Interviewer: The target is probable S-methyl-5'-thioinosine phosphorylase.

Target sequence: MQTIALAVIGGTGVYTLSQFDDVQVYEVETLYGRPSGPIRVGMLFGQRVAFFARHGEEHALPPHKINYRANIAALQQLGVSRVLALNTVGGINEAFGPRTLVCPDQLIDYTWGRVSTFCEEVGSEVLHVDFGHPYSPLLRGCLLRAARDVDVSLVEYGCYGVTQGPRLETIAEIDRLRRDGCDLVGMTGMPEAALAREKGLEYACLGIVSNWAAGCGDGAEITMGEILSNVATAFSCLPELISKVARE

Starting binder: MKKLSKEEIKEIFEGFWFFFDDTPTEEMVKFIMDLFDYLKKNGYFSEDEYEYAKDLLEEFEKKYKKRR

Structure prediction before any mutation:
């Protein structure tokens, strides 16, 4: 029996992990179309883990053209029950400056026009999923413990404001997000989280702040050695971190 | 302070690429270069290892430019 312990949705680099062995490639077909690309399943420190790139192998899909339904359906069809999403985000709240690693616990959806539910046929049974807590507390707990085990610090809270893109946000849009309680901004957190919930998948996010959002911070800072050392540790230990999440 | 091997440098850069989204920006390039500069300044890199890390980044930027 080949149970997939965890799926990781990340960037293009997911296909280059040097410690990912015995890889099998799946071209999955779904009722909702083709996913962003092939799903690769292999062994990572004794754990069977699935990986795929949200934007496709050629990085061709902009955030608003990603077929999130096909991606989530494809993972479910392979027997995945838990999904860790890796996201690069912009910082809004001053505590979320560049190089901050974060495990957010809330989100607000500012996207529009994205196909955001599996429940679209008139007359079909409507599923009203509970979504007050959009990220799985169990999977978030696994991530936080795994991070401690490899001596990586994460900010254990945060509200991810998800915007439509592909253009970056105006200063006024970021001011609105801040007033609404957003700590972070990015373009790919929804409808992915909601669709995962509809399919009964546990879902959590590991984010890294790559830049200040428009009009935030001074854009030149973050030279603290401890922060840079923390990020270097996280990057060097990422396969081990993922495997520890998978093992729980 | 731990000296990093060439393989460990590659693992750091692979981890960076793992988070790479669809819009590698000047800020993201600065992010990784600041990290490499920190590692060099604090004795984790020799000059050869720093140049290797810069070569990895150059290859990444070529991929980004090719797709645009």

Designer: Every structure and binding outcome here is a computer prediction, not a measurement.

Interviewer: Does D34N, in the binder's second helix, improve predicted binding?

Designer: No, it makes it worse. The mutation removes a negative charge, but neither version settles convincingly on the target, so contacts offer no explanation.

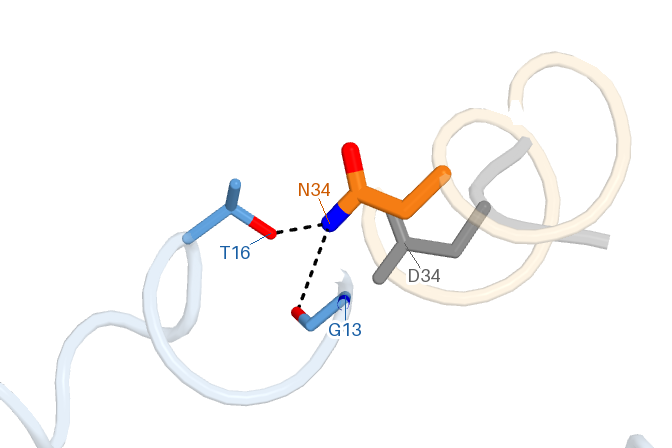
D34N near target Gly13 and Thr16, with the old side chain gray, the new one orange and target residues blue. Here and below, any dashes link polar atoms that lie close in one sampled model; the description keeps to bonds found in a majority of the models.

Interviewer: Does F31Y, in the same helix, impair it?

Designer: Yes, predicted binding suffers. The ring gains a hydroxyl, and the binder's placement remains uncertain.

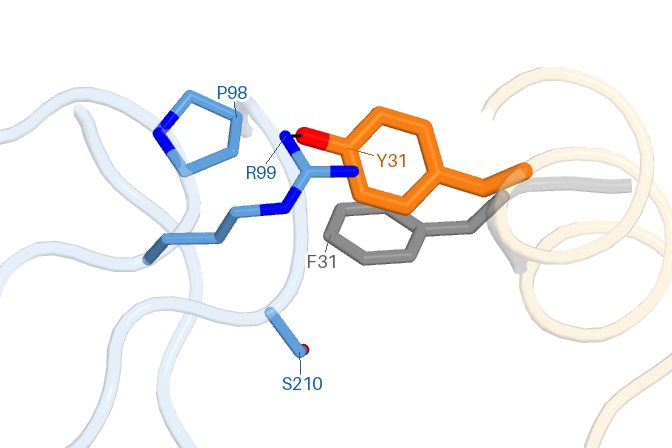
F31Y near target Pro98, Arg99 and Ser210.

Interviewer: Consider F19L, in the first helix. Does it raise, lower or preserve predicted binding?

Designer: It lowers it. Leucine is smaller and still hydrophobic, but there is again no reliable pose to interpret. The starting design remains the template.

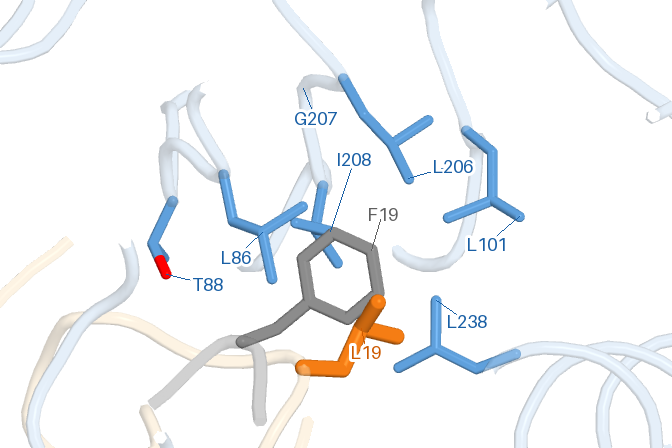
F19L among target Leu86, Leu206, Ile208 and Leu238.

Interviewer: With F18I and Y38E together, would the binder lose grip?

Designer: No, its predicted grip tightens greatly, and a credible pose appears. Ile18, in the first helix, lies against target Val14, Leu17, Leu238 and Pro239, a greasy patch suited to a branched hydrocarbon, and forms a backbone hydrogen bond with target Gly11. Glu38, in the second helix, rests on target Leu228. Neither mutation can take sole credit, and both enter the template.

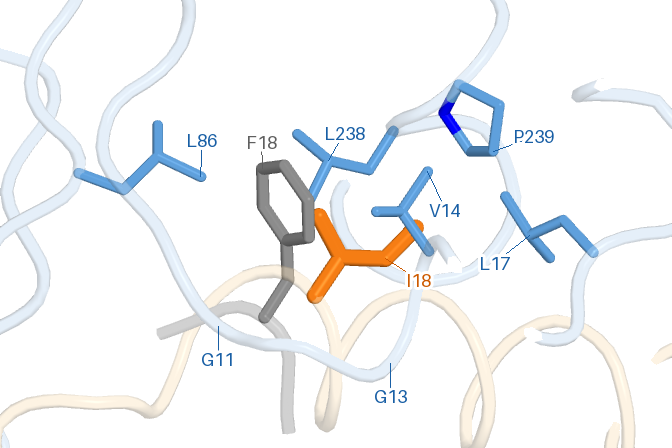
F18I among target Gly11, Val14, Leu17, Leu238 and Pro239.

Interviewer: Does E38S improve binding?

Designer: No, the prediction is worse. Serine keeps the contact with target Leu228 and adds a hydrogen bond to target Arg99, while binder Phe19 loses target Leu101. Glutamate's length and negative charge may suit the arginine's neighborhood better.

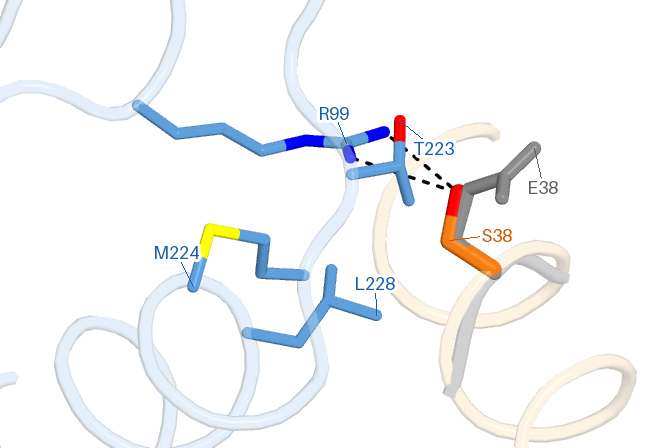
E38S near target Arg99 and Leu228.

Interviewer: Do F31S and D34N together impair binding?

Designer: Yes, predicted binding falls sharply, and the pose becomes unreliable. In the template, Phe31 covers target Arg99, Ile208, Ser210 and Phe235, while Asp34 has a hydrogen bond to Arg99 involving backbone. Losing the large ring is a plausible cause, but this step cannot separate the mutations.

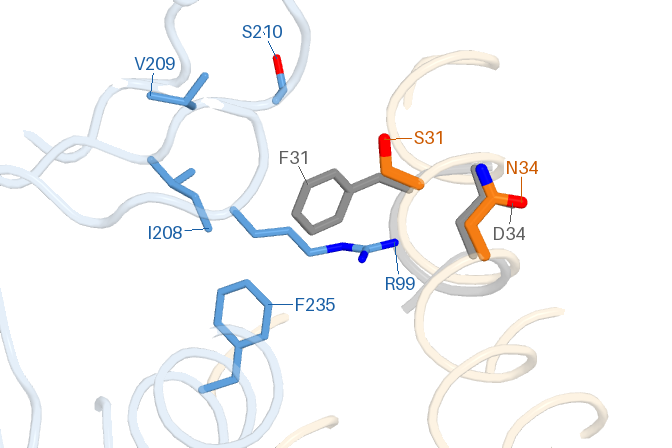
F31S and D34N near target Arg99, Ile208, Ser210 and Phe235.

Interviewer: Consider I12M, in the first helix. Which way does predicted binding move?

Designer: Up. Isoleucine touches Ala232, Phe235 and Ser236 on a target helix, and methionine keeps Ala232 and Ser236. Elsewhere, binder Trp17 gains target Gly13, Phe19 trades target Leu101 for Asn87, and Leu35 loses target Phe235. The flexible side chain may let the binder seat better, though the contacts don't establish that. Met12 joins the template.

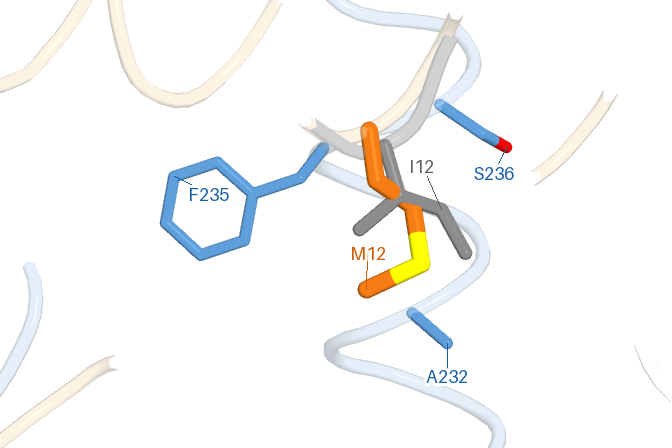
I12M beside target Ala232, Phe235 and Ser236.

Interviewer: If F31Y were made on this template, would the binder lose grip?

Designer: Yes, its predicted grip loosens greatly. Phe31's contacts with target Arg99, Ile208, Ser210 and Phe235 give way to an uncertain pose. The site probably has little room for a hydroxyl, or no partner for it. Every replacement so far is consistent with a preference for a plain aromatic ring.

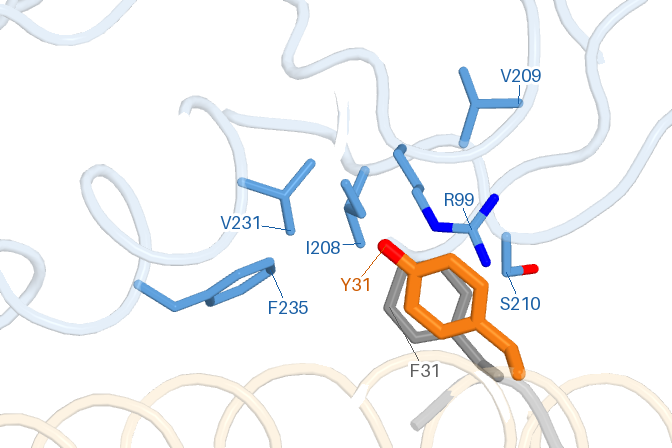
F31Y among target Arg99, Ile208, Ser210 and Phe235.

Interviewer: Does pairing F16R with D21E improve binding?

Designer: No, it makes predicted binding far worse, with no dependable pose. In the template, Phe16 lies on target Phe235. Asp21, in the loop after the first helix, touches target Gly11 and has a hydrogen bond involving backbone with target His59. Putting a charge in place of the ring could hurt, as could lengthening the acid.

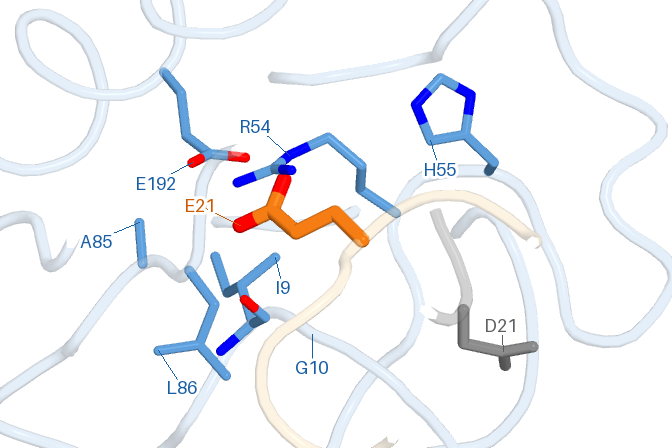
D21E near target Gly10, Arg54 and His55.

Interviewer: Does Y44S, in the loop after the second helix, impair binding?

Designer: Yes, the prediction worsens. Tyrosine only grazes target Gly225 and Ser229, but serine makes no lasting contact, and binder Asn42 loses target Leu228. The ring may support this edge of the interface despite its light touch.

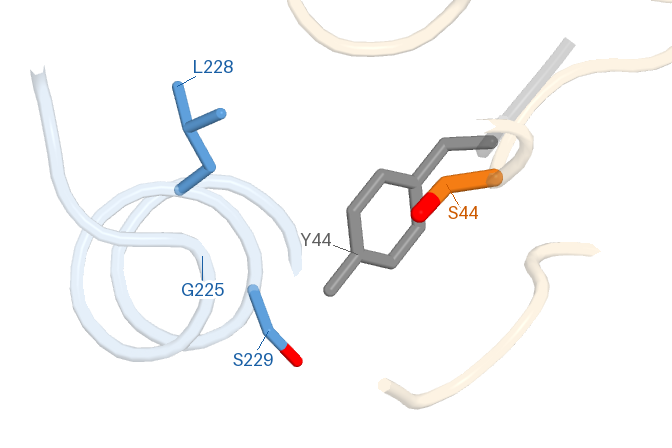
Y44S near target Gly225, Leu228 and Ser229.

Interviewer: Consider D21T. Does it raise, lower or preserve predicted binding?

Designer: It lowers it. Threonine keeps aspartate's contacts with target Gly11 and His59 and adds Gly10. Binder Ile18 trades target Pro239 for Leu86, and other contacts appear, so the loss has no obvious cause. A short, unbranched acid may fit this target loop best.

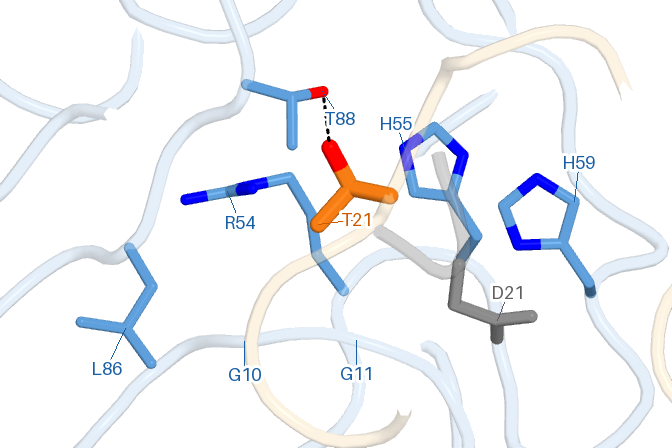
D21T near target Gly10, Gly11 and His59.

Interviewer: Would W17A, in the first helix, with D22G, in the following loop, cost the binder grip?

Designer: Yes, its predicted grip loosens. Alanine only brushes target Gly13, where tryptophan rested. Asp22 loses its salt bridge to target Arg54 and its contact with His55, and glycine instead makes a backbone hydrogen bond to target Thr12. Binder Phe20 also loses target Phe235. This step alone cannot assign the blame.

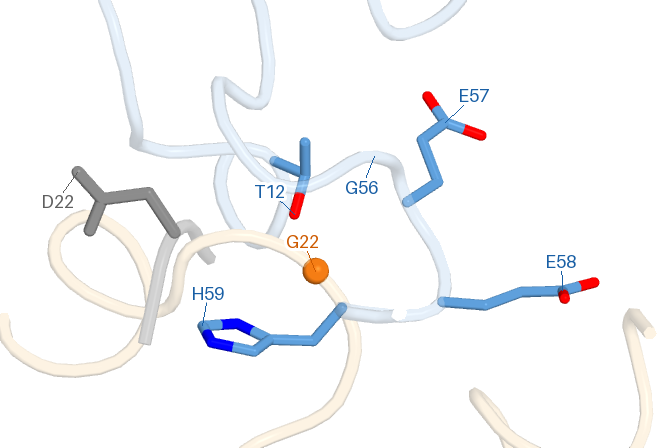
D22G near target Thr12, Glu57 and His59.

Interviewer: Does M12N improve binding?

Designer: No, the prediction is far worse. Methionine's packing on target Ala232 and Ser236 gives way to an uncertain placement. Isoleucine and methionine both support a pose, which suggests this spot needs a hydrophobic side chain rather than a short polar amide.

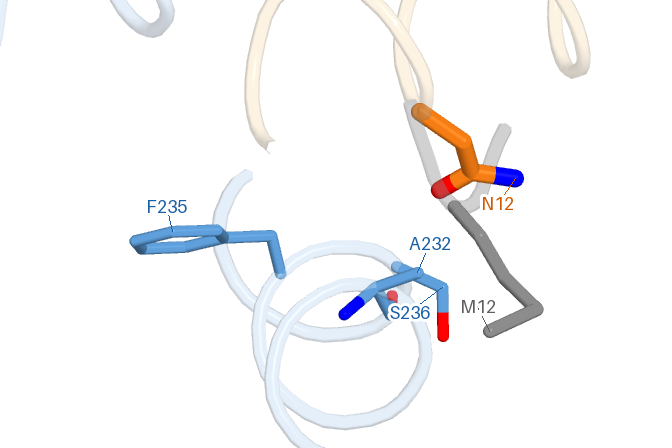
M12N beside target Ala232, Phe235 and Ser236.

Interviewer: Does W17A alone impair binding?

Designer: No, it improves predicted binding. Tryptophan lay on target Gly13, whereas alanine meets target Tyr15. Binder Glu14 and Phe60 now reach that tyrosine too, and Met12 gains target Phe235. Removing the bulky ring probably lets the target loop nestle closer. It also points to D22G as the liability in the earlier pair. Ala17 enters the template.

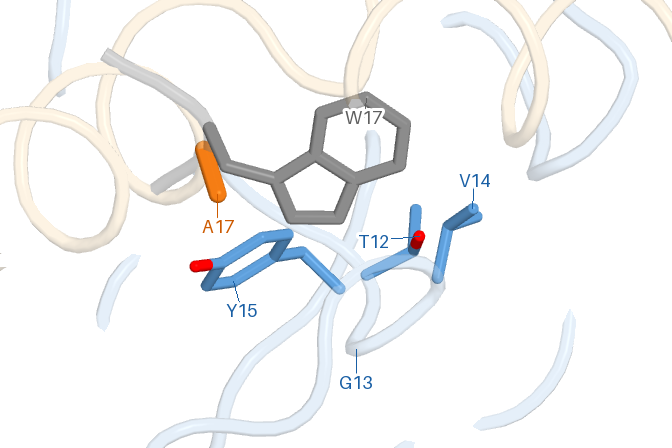
W17A beside target Gly13, Val14 and Tyr15.

Interviewer: Consider F20Y, at the end of the first helix, with D22G. What happens to predicted binding?

Designer: It drops steeply. Phe20 sits against target Thr88, Ile208 and Phe235, while tyrosine leaves them for target His59, perhaps because its hydroxyl fits that largely nonpolar site poorly. Asp22 touches target Ala53 and His55 and hydrogen-bonds through backbone with His59, whereas glycine just skims His55. D22G is already suspect, so tyrosine's share is unclear.

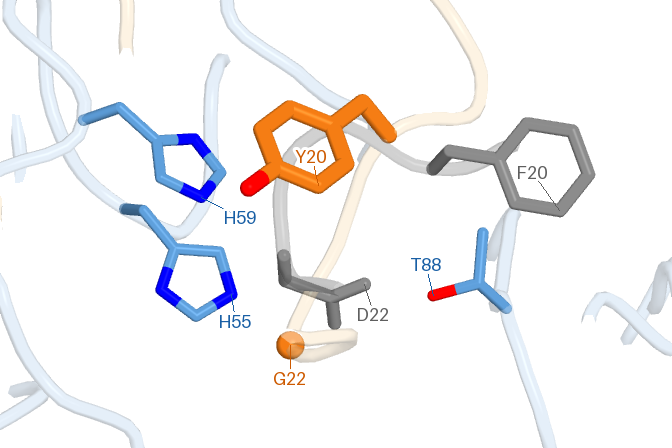
D22G and F20Y near target His55, His59 and Thr88.

Interviewer: If F16L were made, would the binder lose grip?

Designer: Yes, its predicted grip loosens greatly. Leucine still touches target Phe235, as phenylalanine does, but binder Met12 loses target Ser236, Glu14 loses Tyr15, and Ile18 loses Pro239. The ring may hold the first helix in position, which would also fit the result with arginine.

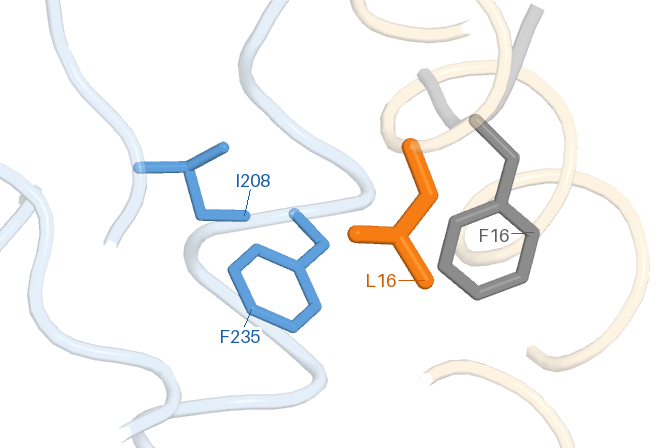
F16L near target Ile208 and Phe235.

Interviewer: Which design is best overall?

Designer: The one carrying I12M, W17A, F18I and Y38E. Its predicted binding is far better than the start's, and its modelled interface is confident.

Final binder: MKKLSKEEIKEMFEGFAIFFDDTPTEEMVKFIMDLFDELKKNGYFSEDEYEYAKDLLEEFEKKYKKRR

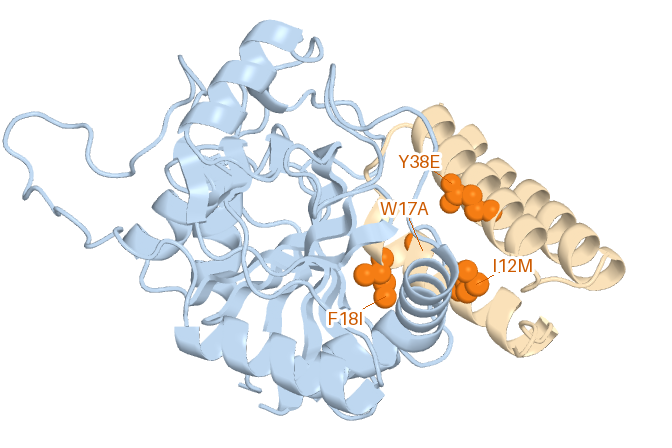
The final complex, with the target pale blue, the binder pale orange and side chains that differ from the start as orange spheres.

Interviewer: What does this target want from a binder?

Designer: The predictions favor a hydrophobic core around target Phe235, contacted by binder Met12, Phe16, Phe19, Phe20 and Phe31. They favor methionine at 12 and phenylalanine at 16 and 31, with less direct evidence for the rings at 19 and 20. Binder Ile18 fills the neighboring patch of target Leu17, Phe51, Leu238, Pro239 and Ile242, while a small residue at 17 appears to leave room for target Tyr15.

Around that core, they favor short acids in the binder's loop. In the final model, Asp21 hydrogen-bonds to the backbone of target Thr12, Gly13 and Val14, and Asp22 lies against target Ala53 and His55. At the other edge, binder Glu38 forms a salt bridge with target Arg99, and binder Tyr44 hydrogen-bonds to the backbone of target Gly225.

They disfavor asparagine at binder position 12, leucine at 16, tryptophan at 17, threonine at 21, tyrosine at 31, serine at 38 or 44, and probably glycine at 22. Even a conservative swap that keeps its own contact can carry a large predicted cost.